Designing a minibinder against UPF0235 protein HOK11_00330

The target was UPF0235 protein HOK11_00330 from Alphaproteobacteria.

Target sequence: MGVDRPWEVHKDGIRLRLRVTPRARHNAINGILDASAETGGPALKVSVTAPPADGKANAAVLALLAKALHVPKSSLSVIAGAAGRNKLIHIPGDGPTLIPMLEALVDEEAGSTAPKRGNERAKK

Starting binder: SELEIGEGLLGELAAKLEAYKEIVRREGPKQAKKALIRAFQAVQALRAELEKNVKSEAIREKIMNEAKALFYNFYLFLKEEKRKARQ

Computed backbone of the complex, before any changes:
């Protein structure tokens, strides 16, 4: 039934499933993790340099997403999995408008399936 | 009328999106991310103007649905430009 994406449209916005790696070398969005029993569905892989303690990883995750989606950080919230690596994020707003932004985000990573690095021909 | 105000705002959005397309066509797909962000911000600005100037929820919803379609088609345009550049 449709595309296997880490997000679902709800009446108040979008629910985005994440798999978070704290204490990483860089803050980054690292593509889609295929669905598993652990995640309950596909998840967007996210790395943050922040430690997992005291909500620091959560704050860093929200900051990274807000920057990537060009939405206010204060509008985002962790609605499930605050203490774990598998988190559910609420992105308020107009779902249909947010979907192209989310698709573009994943397409930038899915570009790793394109010969981006291996070709160096970036231009014609 | 409120519908005329909404349609005017929608026309302004469409014109911006066409201008952004021209930049991407001229300067290449390296401009696509910037163009998408600007298009998204233009849609959000339209929403804000509707909330300010159009009290009818039905008219606001109608105009926003059309704006969403324009934005989605703009996104598809950007994807195609990036695809062509990878050939």

Nobody measured binding here; every structure and outcome below was a computational prediction.

1. The first candidate changed the binder's lysine 33 and arginine 47 to leucine. In predicted binding, it was neither a gain nor a loss against the starting template. Leu33, on helix 2, still touched the target's Glu108 but could not form lysine's salt bridge. Leu47 lost a faint contact with target Asp94, and binder Phe40 left target Val71. Neither positive charge seemed essential here, and the template stayed.

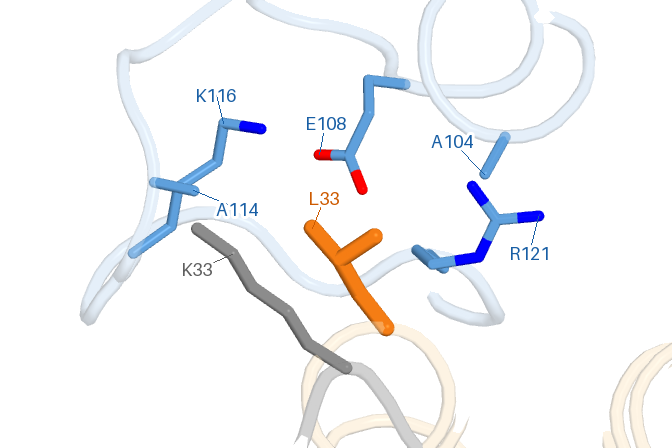
Lysine 33 to leucine near target Ala104 and Glu108, with the old side chain gray, the new one orange and target residues blue. In every panel, a dashed line is a polar contact in that particular model; the text follows the consensus of the predictions, so the two can differ.

2. Next came glutamate 18 to glutamine with isoleucine 37 to valine, and predicted binding moved upward. Position 18, on helix 1, had no lasting contact with the target either way, while the smaller Val37 rested against target His70 as isoleucine had. The contacts did not explain the gain. Both replacements entered the template.

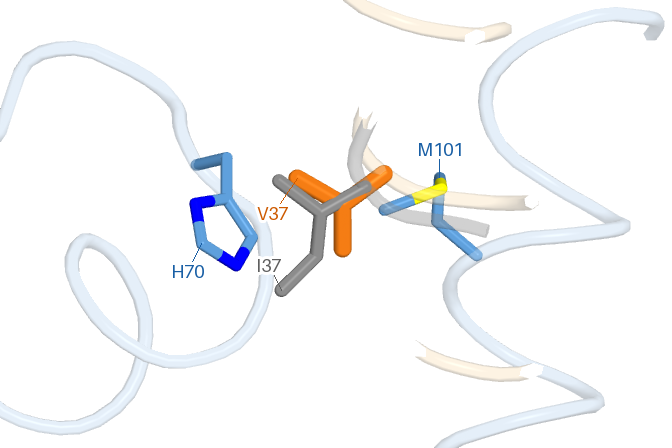
Isoleucine 37 to valine beside target His70 and Met101.

3. The candidate with phenylalanine 71 to methionine and tyrosine 75 to phenylalanine was predicted to lose much of its affinity. Both rings had projected from helix 3 onto target Pro100, with Phe71 also reaching Thr97 and Tyr75 reaching Glu103. The altered binder could not be placed reliably. Aromatic rings sit well against proline, so losing one may have hurt, as may losing the tyrosine hydroxyl. Neither replacement was kept.

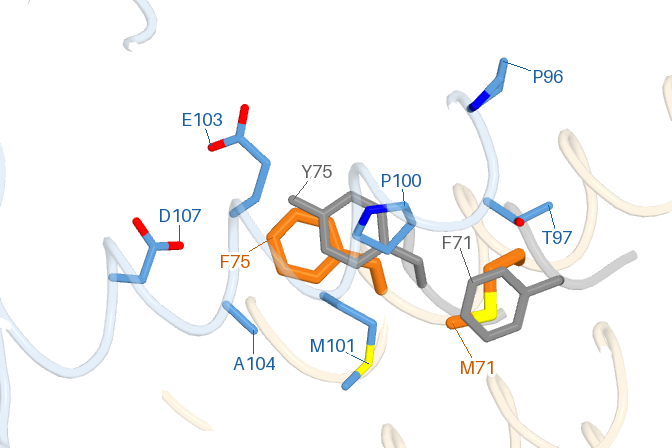
Phenylalanine 71 to methionine and tyrosine 75 to phenylalanine near target Thr97, Pro100 and Glu103.

4. For lysine 33 to phenylalanine plus phenylalanine 40 to arginine, the predicted binding outlook was positive. Phe33 exchanged the salt bridge to target Glu108 for nonpolar contact with Met101, Ala104 and Leu105. Arg40 gave up the target's His70 and Val71, lay along Thr97, Leu98 and Met101, and hydrogen bonded to Thr97. The binder shifted, and its Tyr72 drew back from target Pro100. A ring on a greasy patch and a long chain with a polar tip both made chemical sense, though the credit could not be divided. This became the template.

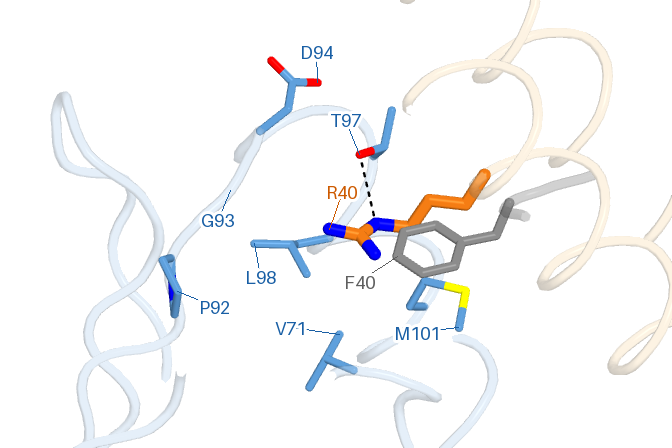
Phenylalanine 40 to arginine among target Val71, Thr97, Leu98 and Met101.

5. Leucine 36 to valine with tyrosine 75 to phenylalanine was a large step backward in modelled binding. Leu36 had leaned on target Met101 and Tyr75 on Pro100, and no dependable binding arrangement emerged without them. Valine is shorter and less comfortable in a helix than leucine, but the missing hydroxyl, shared with candidate 3, was also a suspect. The template stood.

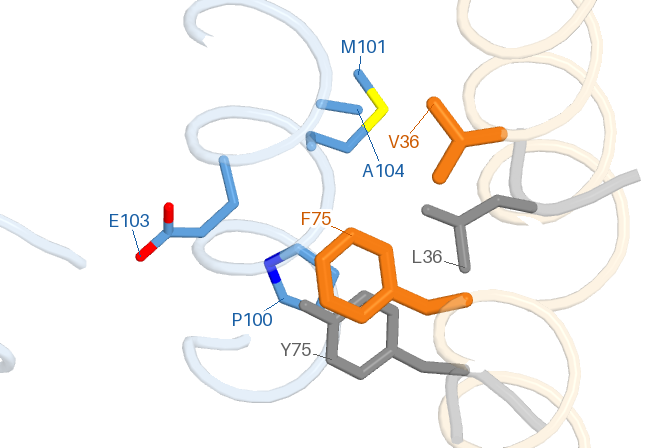
Leucine 36 to valine and tyrosine 75 to phenylalanine near target Pro100, Met101 and Glu103.

6. With tyrosine 72 to tryptophan and lysine 82 to isoleucine, both on helix 3, predicted binding went sharply downward. The larger ring settled against target Pro100, which tyrosine had only grazed, but Ile82 lost the salt bridge to target Asp107 and found nothing in its place. The lost charge pair was a plausible cause, although tryptophan may have contributed. Both were dropped.

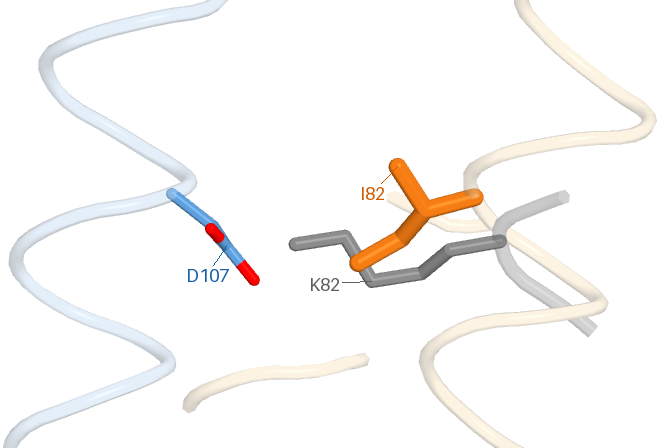
Lysine 82 to isoleucine beside target Asp107.

7. The candidate carrying tyrosine 75 to isoleucine and arginine 86 to glutamate was expected to lose a great deal of affinity. Tyr75 had covered target Pro100 and Arg86 had paired with target Asp107; afterward, the binder's position was uncertain. Removing the ring and bringing a negative charge near an aspartate could each have done damage. The template was unchanged.

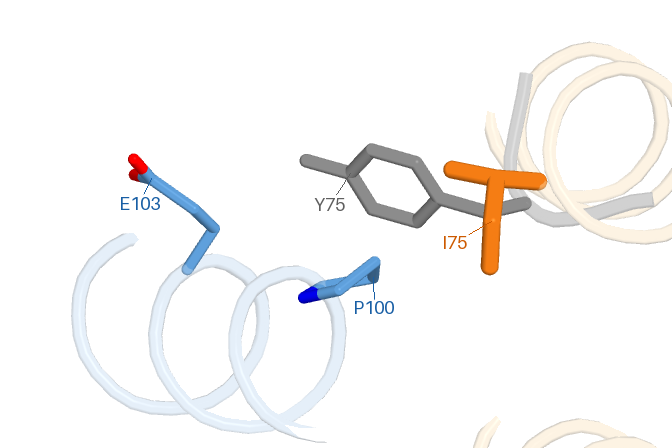
Tyrosine 75 to isoleucine near target Pro100 and Glu103.

8. Valine 37 to leucine with tyrosine 72 to tryptophan had a negative outlook for predicted binding. Leu37 kept target His70 and added Met101, Trp72 reached the target's Pro100 and Glu103, and binder Leu36 also met Pro100. These added contacts did not explain the decline, and the pair was discarded. Tryptophan at 72 had now appeared in two weaker candidates, though never alone.

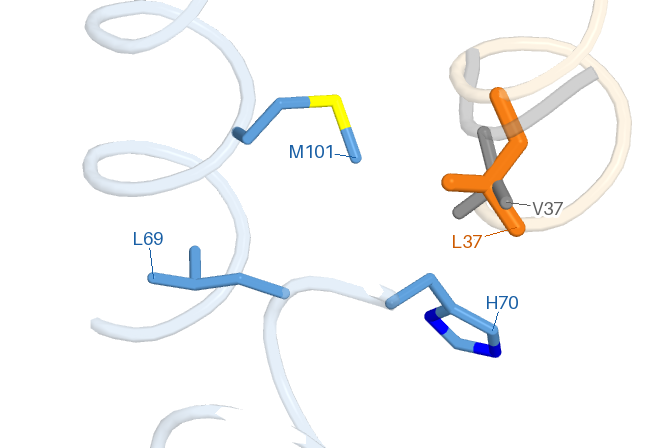
Valine 37 to leucine beside target Leu69, His70 and Met101.

9. In computed binding, valine 37 to isoleucine with arginine 40 to methionine fell far behind the template, which stayed. The model found no convincing way to dock this binder. Position 37, facing target His70, had merely regained its starting residue, so suspicion fell more on methionine, which could not reproduce arginine's hydrogen bond to target Thr97.

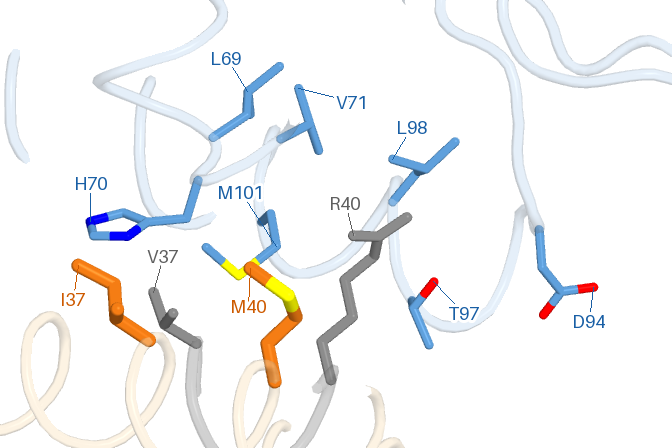
Valine 37 to isoleucine and arginine 40 to methionine near target His70, Thr97, Leu98 and Met101.

10. Valine 37 to asparagine and lysine 68 to isoleucine together sent predicted binding steeply downward. Asn37 touched the target's His70 and Met101, putting a polar amide against a nonpolar side chain, and binder Phe33 also met His70. On helix 3, Ile68 kept target Pro96 but lost all contact with Asp94, including the salt bridge. Binder Arg40 lost its hydrogen bond to target Thr97 too, suggesting a wider disturbance. Neither replacement went forward.

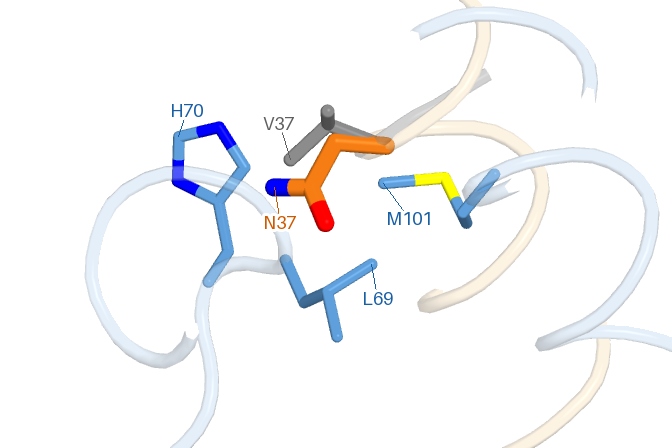
Valine 37 to asparagine beside target Leu69, His70 and Met101.

11. The candidate with arginine 40 to lysine and arginine 47 to methionine was predicted to bind far more weakly and was set aside. Lys40 held only target Met101, losing Leu98 and Thr97 along with the hydrogen bond. Met47 lost a marginal contact with target Asp94. Since candidate 1 had tolerated losing Arg47, position 40 was the likelier cause: positive charge alone apparently could not stand in for arginine's reach and broad guanidinium group.

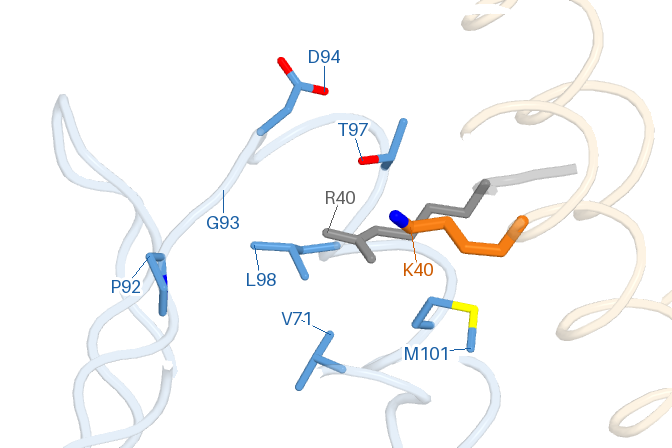
Arginine 40 to lysine near target Thr97, Leu98 and Met101.

12. For leucine 36 to valine with arginine 47 to lysine, the computed binding outlook was strongly negative. No trustworthy complex formed, and the template remained. Lysine preserved the charge at a position that only brushed target Asp94, so, as in candidate 5, shortening the side chain against target Met101 looked a likely problem.

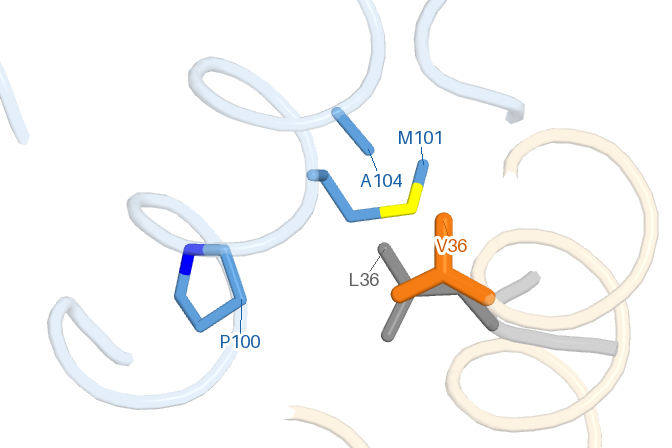
Leucine 36 to valine near target Pro100, Met101 and Ala104.

13. Leucine 36 to isoleucine with arginine 40 to histidine was a major step back in predicted binding, again without a credible placement. Both original residues had touched target Met101. Isoleucine, like valine, branches close to the backbone, and histidine is probably too short to mimic arginine at target Thr97. Either could have been responsible, and neither was kept.

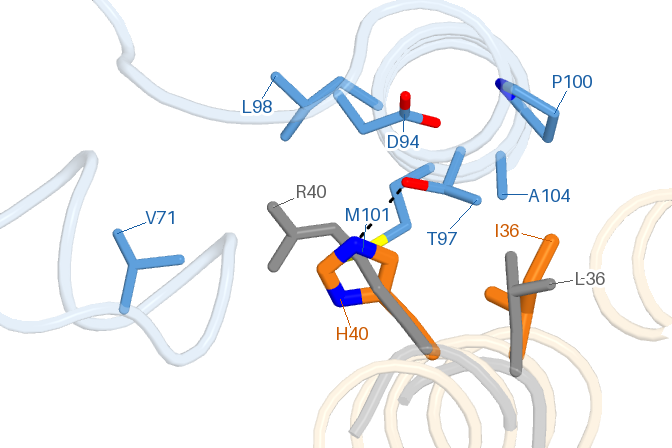
Leucine 36 to isoleucine and arginine 40 to histidine near target Thr97, Leu98 and Met101.

14. Lysine 68 to phenylalanine, made alone, moved predicted binding strongly upward. The salt bridge with target Asp94 disappeared, but the ring kept contact with Asp94 and Pro96 and extended to Thr97. Binder Val43 also came against target Thr97. A broad, flat side chain apparently covered the start of this target helix better than lysine, or than the isoleucine of candidate 10, whose decline was thus hard to blame on the salt bridge alone. This became the template.

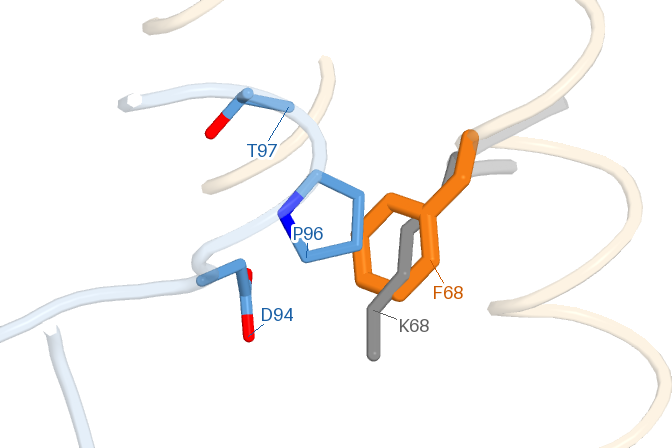
Lysine 68 to phenylalanine against target Asp94, Pro96 and Thr97.

15. The candidate with only arginine 40 to isoleucine was predicted to lose affinity. Ile40 still touched the target's Thr97 and Met101, but lost Leu98 and the hydrogen bond. Binder Lys82 switched its salt bridge from target Asp107 to Glu108. Nonpolar contact seemed to do only part of arginine's job, so Arg40 stayed.

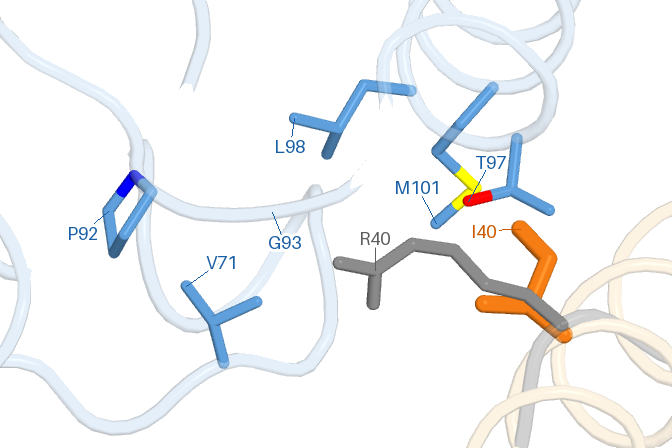
Arginine 40 to isoleucine near target Thr97, Leu98 and Met101.

16. Arginine 40 to leucine had a negative outlook in modelled binding. Like isoleucine, it kept target Thr97 and Met101 without reaching Leu98 or making the hydrogen bond. Binder Tyr75 gained target Ala104, but binder Val37 left Met101 and Val43 left Thr97. The similar result with a different branching pattern pointed to arginine's length and polar tip as what mattered. The template was retained.

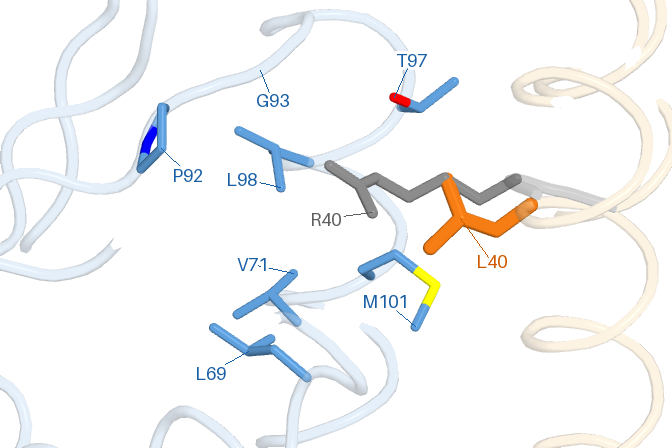
Arginine 40 to leucine near target Thr97, Leu98 and Met101.

The best design was candidate 14, with a confidently modelled interface and far better predicted binding than the start. It carried glutamate 18 to glutamine, lysine 33 to phenylalanine, isoleucine 37 to valine, phenylalanine 40 to arginine and lysine 68 to phenylalanine.

Final binder: SELEIGEGLLGELAAKLQAYKEIVRREGPKQAFKALVRARQAVQALRAELEKNVKSEAIREKIMNEAFALFYNFYLFLKEEKRKARQ

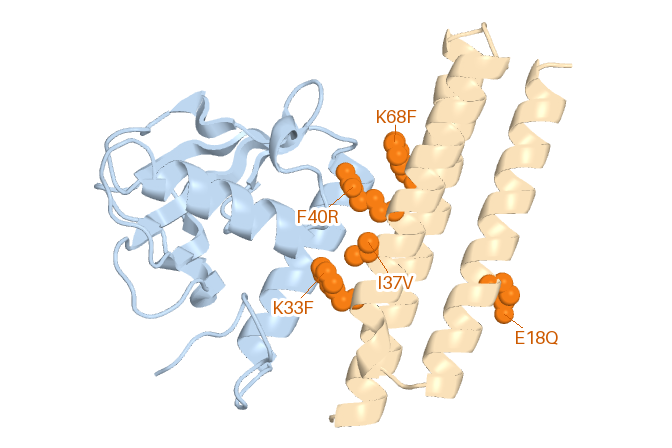
The final complex, with the target pale blue, the binder pale orange and side chains that differ from the start as orange spheres.

Overall, the predictions favored covering the target helix from Pro96 to Glu108 with mostly nonpolar side chains. From binder helix 2, that meant phenylalanine at 33 against Ala104, Leu105 and Glu108, leucine at 36 against Met101, valine at 37 against His70 and Met101, and valine at 43 against Thr97. From helix 3, it meant aromatic rings: Phe68 over the target's Asp94, Pro96 and Thr97, Phe71 over Thr97 and Pro100, and Tyr75 over Pro100. The key polar residue was binder Arg40, hydrogen bonding to target Thr97 while lying along Leu98 and Met101. At the edges, binder Arg47 and Lys82 paired with target Asp94 and Asp107.

Single replacements gave the firmest support, for phenylalanine at 68 and for arginine over isoleucine or leucine at 40. Paired replacements argued more tentatively against lysine, methionine or histidine at 40, valine or isoleucine at 36, leucine or asparagine at 37, tryptophan at 72, replacing Phe71 or Tyr75, and removing the positive charges near target Asp107.